Researcher: The target is the Cu-Zn superoxide dismutase from Bartonella, with this sequence: MKRCMSVLALSLPLTAFALSPAAFAASGEKTSSQSPQSLSVEIYRATENGLGHQMGNVTITESPYGLVFTPDLKELKPGLYGFHVHTNPDCGLISRNGKFEIAGRAGGHLDPKETNQHSTPWDDNGHLGDLPPLYVDENGNATLPVLAPKLKKLSDVRGHSLMVHAGHDNYSDHPEPFGGGGARFGCGVIR

The starting nanobody, numbered sequentially like the target, is: EVQLAESGGGLVEPGGSLRLSCAASGRISDVDKLGWGRQAPGKQRELVATISSEGIANYVDSVKGRFTISRDNAKNTVYLQMNSLKPEDTAVYYCNAFKLQLGTLEPVSWGQGTQVTVSS

Co-folded model of the target and the binder:
């Protein structure tokens, strides 16, 4: 008598077979064959000899509020570091005005509207490439994400460069130009 | 202070080669890099190449792939191998010492120069 209860499988297989809309799952998976919505940018120390050792990476992702830049950088002195998208996808030295400029081939802050103003990341009248500064903690690690609300798509930053400056950023051209970031400390090409 | 003395300039046909030498002396450890600049007739002096004490070289675009900078630290000598020379490479070539200042390499010392002439 207990053996007849094994026939439970007969009614369930027919129901499961009728619910075999494998086409739904297959069609959904095919739309995800595109690249993930992220970029990983290798950041190198910018030196008088060109790019030095890798400092780590910055991951760039899309969000409803703009691009999010998530650093994973190590062995930095604690503090705030100016952080910007620069125009050219080249971190090399440039010869200009009788000098070699470290990471000078990157050009200036990304500014396709020619605003010519360093400002907050939420000011439409400032450089498109102006980002919140990076925070480096007491252990020398930069891991705190920042949000750039003017940058919407990964394509807005692909083909440019990402710059970490030696100085801070006060979101103003005063008292020092470009937020006071000064010398270019780290650079990576955004591919 | 760093003293710099260039040699090896001359006349060469287009497509030819020359090797410049620069003897460096004095407080070489006080500068960040050595290198070469040039000044063509009627033009401002321009930078050509730099080299670190570790042998890491950087070039301006106009000479990349044609010129090679090297150094012999035991002799305190810097070399510029110039291949595939063009008439536009005609200039006085100066050995330089550079200091790192505020994110730039600035030339702080120059030698007397050596003439390179590429006849067309």
């Amino acid at each position: 008598m207990k053996r007849c209860m094994s026939v439970l499988a007969l009614s369930l297989p027919l129901t499961a077979f009728a619910l075999s809309p494998a086409a739904f799952a297959a069609s959904g998976e095919k739309t995800s064959s595109q690249s993930p919505q992220s970029l990983s940018v290798e950041i190198y120390r910018a030196t008088e000899n060109g790019l030095g050792h890798q400092m780590g990476n910055v991951t760039i992702t899309e969000s409803p509020y703009g691009l999010v830049f998530t650093p994973d950088l190590k062995e930095l002195k604690p503090g705030l570091y100016g952080f910007h998208v620069h125009t050219n996808p080249d971190c090399g030295l440039i010869s200009r005005n009788g000098k070699f400029e470290i990471a000078g081939r990157a050009g200036g802050h990304l500014d396709p509207k020619e605003t010519n103003q360093h400002s907050t990341p939420w000011d439409d009248n400032g450089h498109l490439g102006d980002l919140p500064p990076l925070y480096v903690d007491e252990n020398g690690n930069a891991t705190l994400p920042v949000l750039a609300p003017k940058l919407k798509k990964l394509s807005d930053v692909r083909g440019h460069s990402l710059m970490v400056h030696a100085g801070h950023d006060n979101y103003s051209d005063h008292p020092e130009p470009f937020g006071g970031g000064g010398a270019r400390f780290g650079c990576g090409v955004i591919r | 202070e760093v003293q710099l003395a260039e040699s090896g300039g001359g006349l060469v046909e287009p497509g030819g080669s020359l090797r410049l030498s620069c003897a460096a002396s004095g407080r070489i450890s006080d500068v960040d890099k050595l290198g070469w600049g040039r000044q063509a007739p009627g033009k401002q002096r321009e930078l050509v190449a730099t080299i670190s004490s570790e042998g890491i070289a950087n070039y301006v675009d106009s000479v990349k792939g044609r010129f090679t900078i090297s150094r012999d630290n035991a002799k305190n000598t810097v070399y510029l191998q110039m291949n595939s020379l063009k008439p536009e490479d005609t200039a006085v070539y100066y050995c330089n010492a550079f200091k790192l200042q505020l994110g730039t390499l600035e030339p702080v010392s120059w030698g007397q120069g050596t003439q390179v002439t590429v006849s067309s």

Modeller: Every structure and outcome here is computed rather than measured.

Researcher: Does K33Y+G103D make the nanobody a weaker binder?

Modeller: Yes, it is predicted to be much weaker. In the starting design, Lys33 in CDR1 hydrogen-bonds to the target's Glu48 backbone and Asn49, while Gly103 in CDR3 pairs backbone to backbone with the target's Ile102. The variant has no reliable pose. A side chain at 103 might crowd that pairing, but either swap could be responsible.

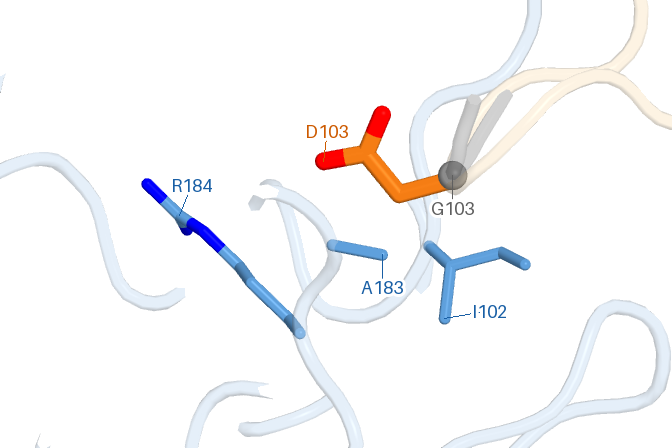
G103D beside the target's Ile102, Ala183 and Arg184, with the old residue gray, the new one orange and target residues blue. Here and below, any dashes link polar atoms that lie close in one sampled model; the discussion ignores those that don't recur across predictions.

Researcher: Does Y59R weaken or strengthen binding?

Modeller: It weakens predicted binding. Tyr59 in CDR2 only grazes the target's Arg105, and with arginine the model cannot place the binder confidently. Another positive charge near Arg105 may be unwelcome, though so faint a contact explains little.

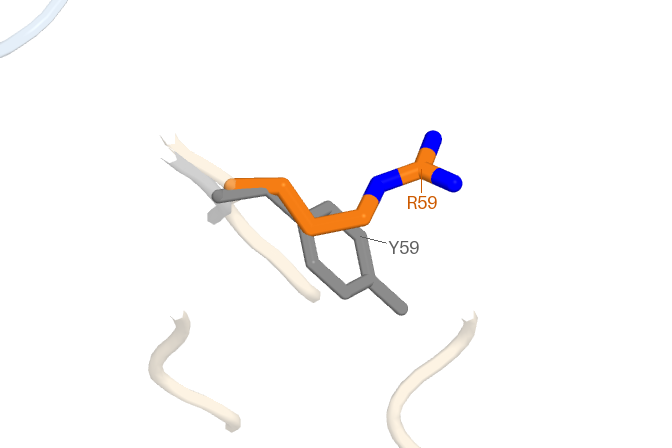
Y59R, with no target residue near enough to be drawn.

Researcher: Would S52T be a gain or a loss?

Modeller: A large predicted loss. Ser52 in CDR2 just brushes the target's Asn49. Threonine keeps the hydroxyl and adds only a methyl, yet no dependable pose emerges. The spot may have little spare room, but the contacts don't establish that.

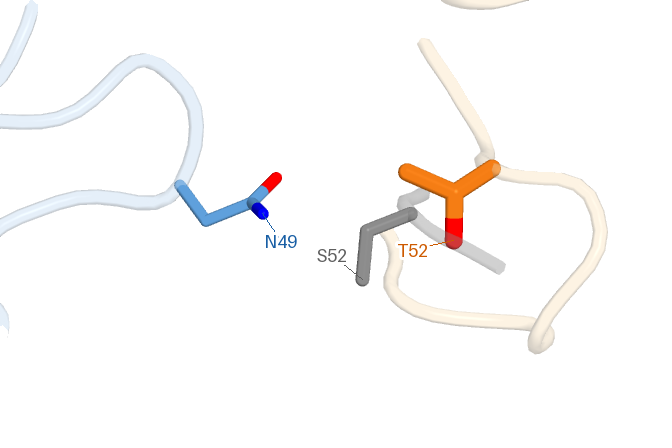
S52T beside the target's Asn49.

Researcher: In which direction does T104N push binding?

Modeller: Sharply downward, in the prediction. Thr104 in CDR3 rests against the target's Glu101, and the asparagine variant has no trustworthy pose. Threonine's branched side chain favors an extended backbone, so it may help this loop lie along the target's strand.

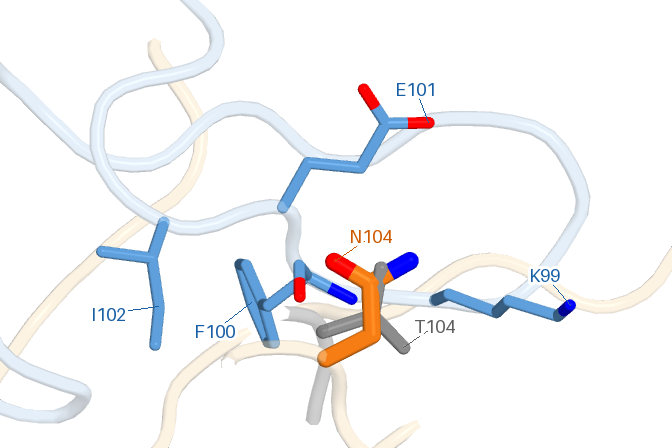
T104N laid onto the earlier pose, beside the target's Lys99, Phe100, Glu101 and Ile102.

Researcher: Quick check on E106D: gain, loss, or wash?

Modeller: A predicted gain, so it becomes the incumbent. Either acid at this CDR3 position packs against the target's Lys99 and forms a salt bridge with it. With the shorter aspartate the pose shifts. The binder's Lys33 trades its backbone hydrogen bond for a salt bridge to the target's Glu48, and its Asn58 reaches the target's Asn49, while framework Leu47 leaves the target's Gly98 and Lys99. The benefit may come from that overall reseating.

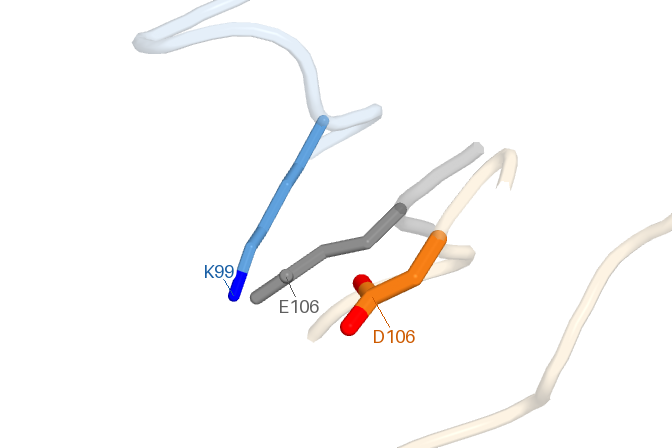
E106D beside the target's Lys99.

Researcher: Is the binder any weaker with T104Q+D106Y?

Modeller: Yes, the model has it weaker, and in a different pose. The binder's Thr104 was only skimming target residues 99 to 102, but Asp106 held the salt bridge to Lys99. Now Gln104 lies against the target's Gly108, His109 and Phe178, hydrogen-bonding to the His109 backbone, and Tyr106 meets its Pro177 and Phe178. Losing the charge pair may release the loop, although the swaps cannot be separated.

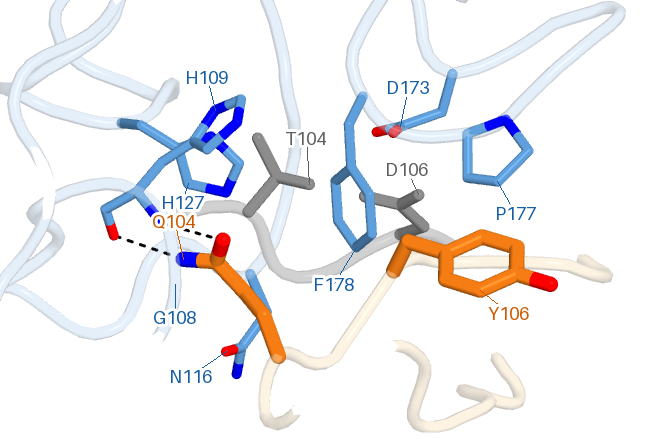
T104Q+D106Y with the old binder laid onto the new pose, among target residues including Gly108, His109, Pro177 and Phe178.

Researcher: Does P107Y strengthen binding or weaken it?

Modeller: It is expected to weaken it greatly. The incumbent's Pro107, in CDR3, sits against the target's Phe100. Tyrosine could in principle stack with that ring, but the variant finds no convincing pose. Proline's compact shape and restricted backbone may be what holds the loop in place.

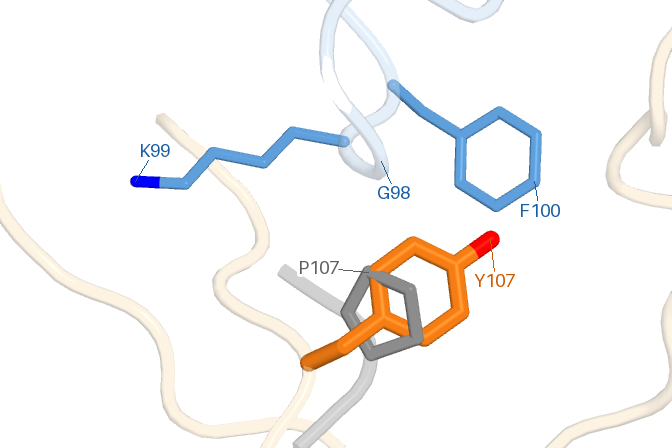
P107Y laid onto the earlier pose, beside the target's Gly98, Lys99 and Phe100.

Researcher: Would K33Y alone be a gain or a loss?

Modeller: A predicted loss. Tyr33 packs against and hydrogen-bonds to the target's Glu48 and Asn49, but gives up lysine's salt bridge to Glu48. The pose shifts: the binder's Phe98 and Pro107 leave the target's Phe100 as its Thr50 arrives there, and its Asp61 pairs with the target's Arg105. The bulky ring may satisfy its neighbors at the expense of CDR3's fit.

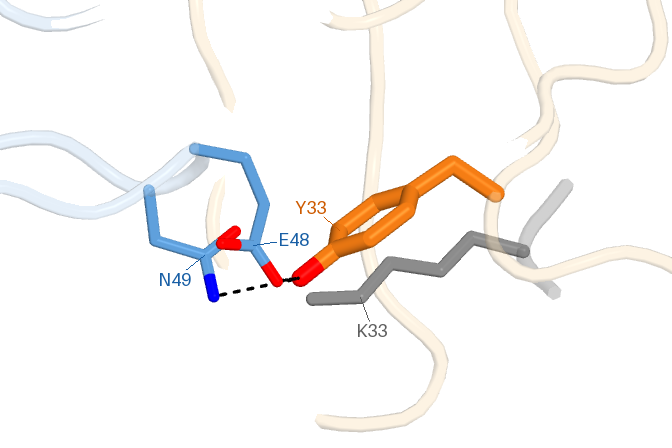
K33Y beside the target's Glu48 and Asn49.

Researcher: Which way does Y59T+D106W move binding?

Modeller: Far downward, as modelled, with no credible pose. The incumbent's Tyr59 has no lasting target contact, whereas its Asp106 pairs with the target's Lys99. Replacing that small acid with a large neutral ring is the likelier cause, but Thr59 could contribute.

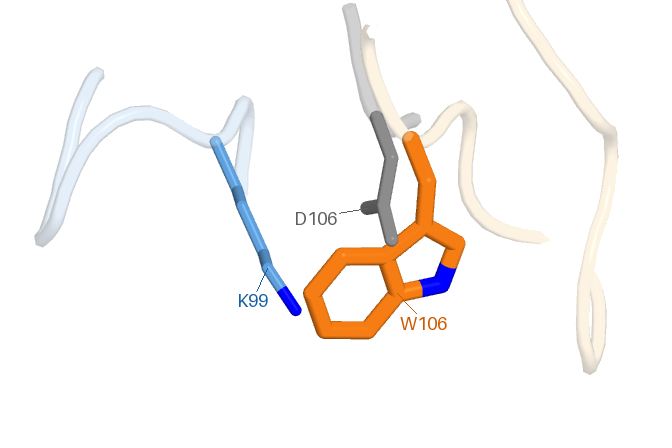
D106W laid onto the earlier pose, beside the target's Lys99.

Researcher: And T104M+P107L: gain, loss, or wash?

Modeller: A heavy computed loss. The binder's Thr104 lightly touches the target's strand, and its Pro107 leans on the target's Phe100. Both replacements are larger and more flexible, and the binder's placement becomes uncertain. Hydrophobic bulk may be a poor substitute for loop shape, though neither swap is isolated.

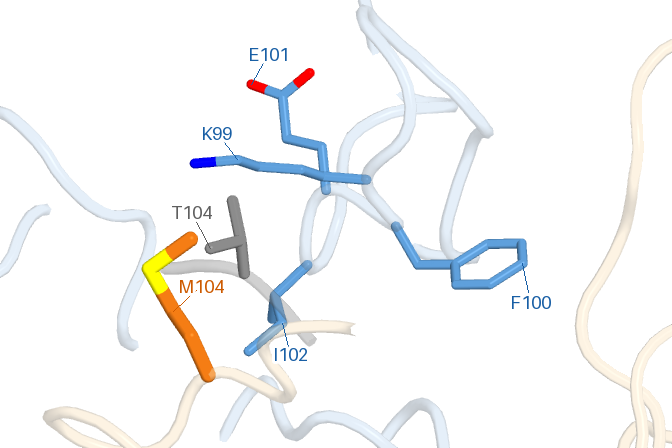
T104M laid onto the earlier pose, beside the target's Lys99, Phe100, Glu101 and Ile102.

Researcher: Would L105R leave us with a weaker binder?

Modeller: Yes, far weaker by prediction. Leu105 in CDR3 packs against the target's Glu48 and makes a backbone hydrogen bond with the target's Phe100. Arginine might seem a natural partner for the glutamate, yet it yields no reliable pose. The site probably needs a nonpolar side chain seated beside that backbone pairing.

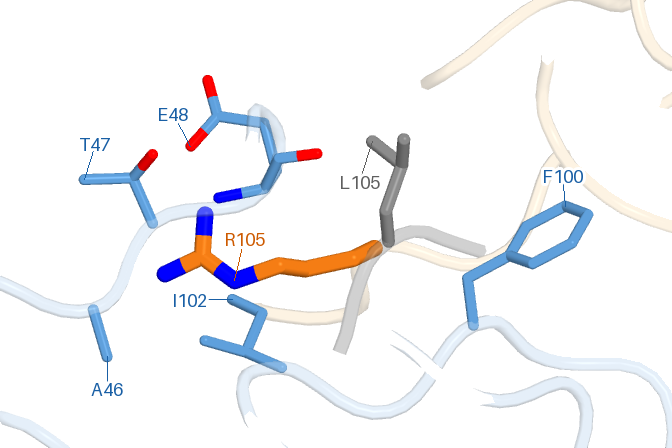
L105R laid onto the earlier pose, near target residues including Glu48, Phe100 and Ile102.

Researcher: Does K33Q+Q101A weaken or strengthen binding?

Modeller: It strengthens predicted binding, and both swaps join Asp106 in the new incumbent. Gln33 replaces the salt bridge to the target's Glu48 with hydrogen bonds to the Glu48 backbone and Asn49, a job that suits an amide. The binder's residue 101, in CDR3, has no persistent contact before or after. The pose shifts, bringing the binder's Leu47 back to the target's Gly98 and Lys99 and its Thr50 onto Phe100, while its Asn58 and Pro107 lose contacts. Gln33 is the visible change, but Ala101 could help through loop shape.

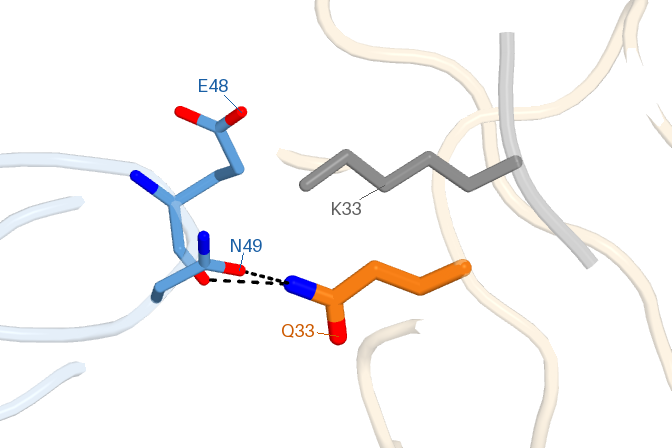
K33Q beside the target's Glu48 and Asn49.

Researcher: Is L100Y a gain or a loss?

Modeller: A large loss in the model. Leu100 in CDR3 packs against the target's Glu48; tyrosine keeps that contact and also reaches the target's Ile102. Meanwhile the binder's Phe98 comes off the target's Phe100, and its Asn58 moves on. The larger ring may disturb the packing around Phe100, so touching more of the target need not help.

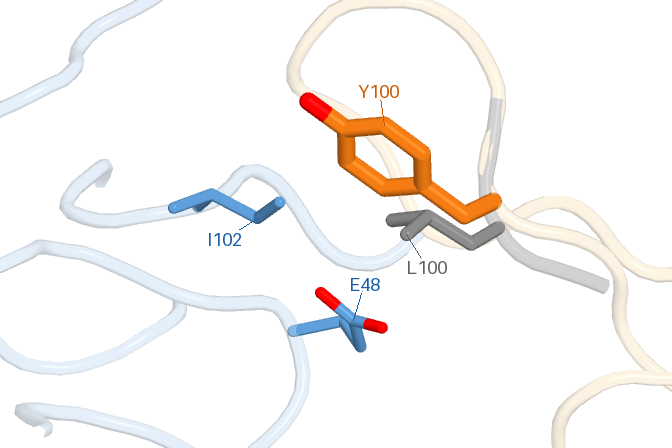
L100Y beside the target's Glu48 and Ile102.

Researcher: In which direction does D106L take binding?

Modeller: Steeply downward, the prediction says. Leucine resembles aspartate in shape and still touches the target's Lys99, but cannot form the salt bridge. The binder also loses Tyr59's backbone hydrogen bond to the target's Arg105 and Leu102's contact with the target's Ala183. This lone swap suggests that the charge at 106 matters beyond simple packing.

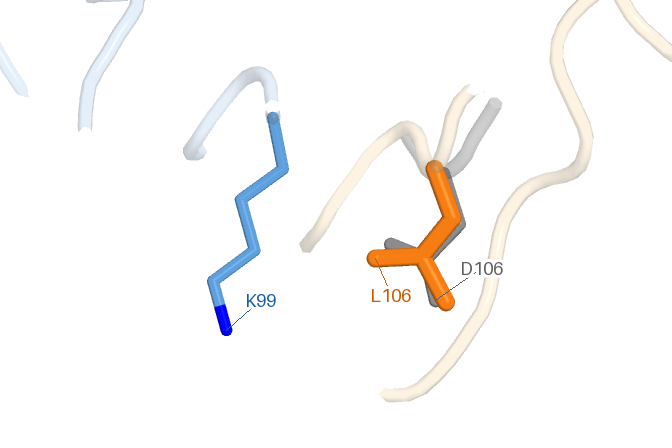
D106L beside the target's Lys99.

Researcher: A check on E54L+D106E: gain, loss, or wash?

Modeller: A predicted loss. Glu54 in CDR2 hardly reaches the target's Asn49, and leucine there makes no steady contact. Glu106 touches the target's Lys99 but, unlike in the starting design, forms no salt bridge. The binder's Tyr59 and Phe98 also let go of the target's Arg105 and Phe100, respectively. That fits a preference for the shorter acid, although Leu54 may share the cost.

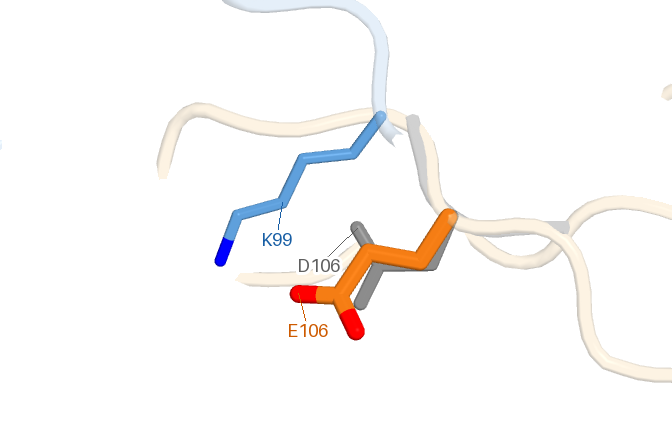
D106E beside the target's Lys99.

Researcher: Does T50M make this a weaker binder?

Modeller: Not weaker; it is predicted to be stronger, and Met50 is carried into the incumbent. Both side chains at this CDR2 position pack against the target's Phe100, and the other contacts are unchanged. Methionine is longer, nonpolar and flexible, so it plausibly molds to the aromatic ring better than threonine does.

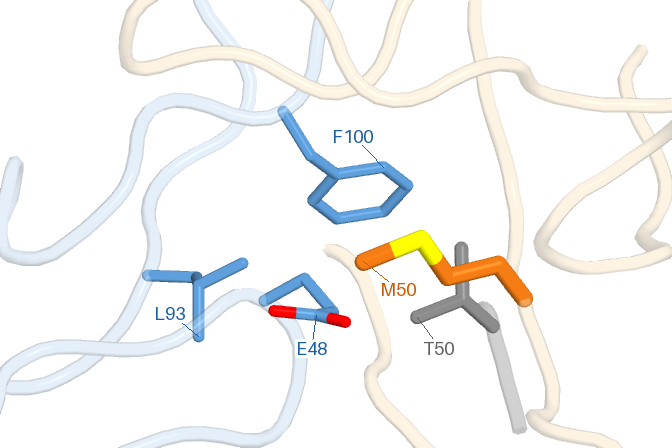
T50M beside the target's Glu48, Leu93 and Phe100.

Researcher: Does M50W strengthen or weaken binding?

Modeller: It weakens computed binding severely. Trp50 leaves the target's Phe100, instead touching its Leu93 and hydrogen-bonding to its Glu48 backbone. The binder's Gln33 loses its own bond to that backbone, and its Leu47 leaves the target's Gly98 and Lys99. A new contact between binder Asn58 and target Asn49 does not compensate. The rigid indole seems too big for the space methionine fills.

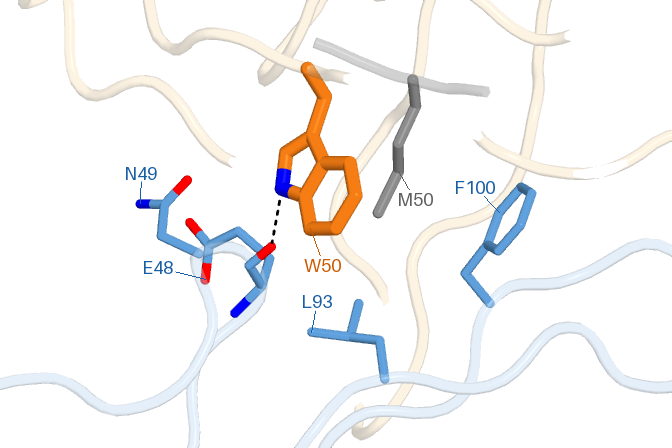
M50W beside the target's Glu48, Asn49, Leu93 and Phe100.

Researcher: Would M50T+S52N be a gain or a loss?

Modeller: A large predicted loss. Thr50 still touches the target's Phe100, and Asn52 turns serine's glancing contact with the target's Asn49 into a hydrogen bond. The binder's Asn58 also bonds to the target's Glu48 backbone, but its Phe98 leaves Phe100 and its Leu105 leaves Glu48. Undoing Met50 probably costs something, and Asn52 may add to that by displacing useful packing.

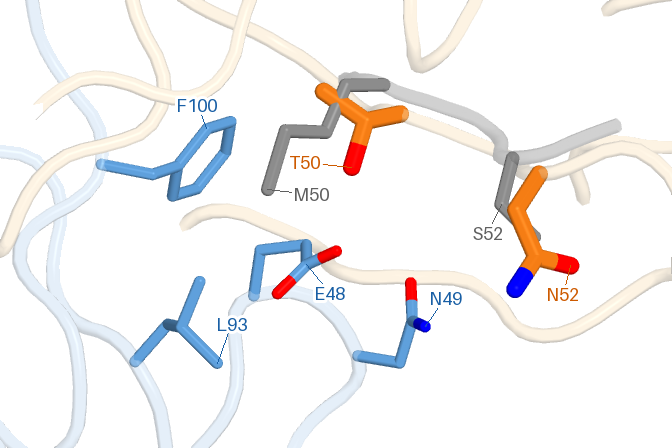
M50T+S52N beside the target's Glu48, Asn49, Leu93 and Phe100.

Researcher: Which design comes out best overall?

Modeller: The one carrying K33Q+T50M+Q101A+E106D. It is predicted to bind far better than the start, with a confidently modelled interface. Its sequence is: EVQLAESGGGLVEPGGSLRLSCAASGRISDVDQLGWGRQAPGKQRELVAMISSEGIANYVDSVKGRFTISRDNAKNTVYLQMNSLKPEDTAVYYCNAFKLALGTLDPVSWGQGTQVTVSS

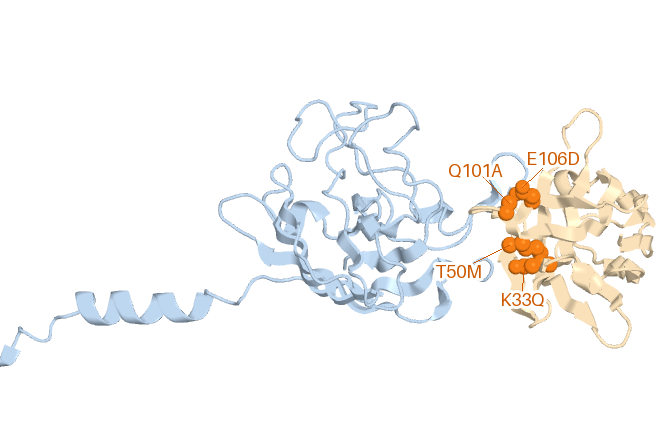
The whole final complex, with the target pale blue, the binder pale orange and side chains that differ from the start as orange spheres.

Researcher: What does this target want from a binder?

Modeller: The predictions favor a CDR3 lying along target residues 99 to 102, with the backbones of the binder's Gly103 and Leu105 bonded to the target's Ile102 and Phe100. The target's Lys99 calls for an acid at binder position 106, preferably aspartate. Its Phe100 suits nonpolar packing from the binder's Leu47, Phe98 and a flexible Met50. Its Glu48 and Asn49 are well served by hydrogen bonds from the binder's Gln33, with leucines at 100 and 105 against Glu48. The binder's Asp61 adds a salt bridge to the target's Arg105.

The predictions also favor keeping the binder's Ser52, Tyr59, Thr104 and Pro107. They argue against removing the charge at 106, putting arginine at 105, or introducing large aromatics at 33, 50, 100 or 107. On this surface, extra contacts seem worth little if they disturb the fit around the target's Lys99 and Phe100.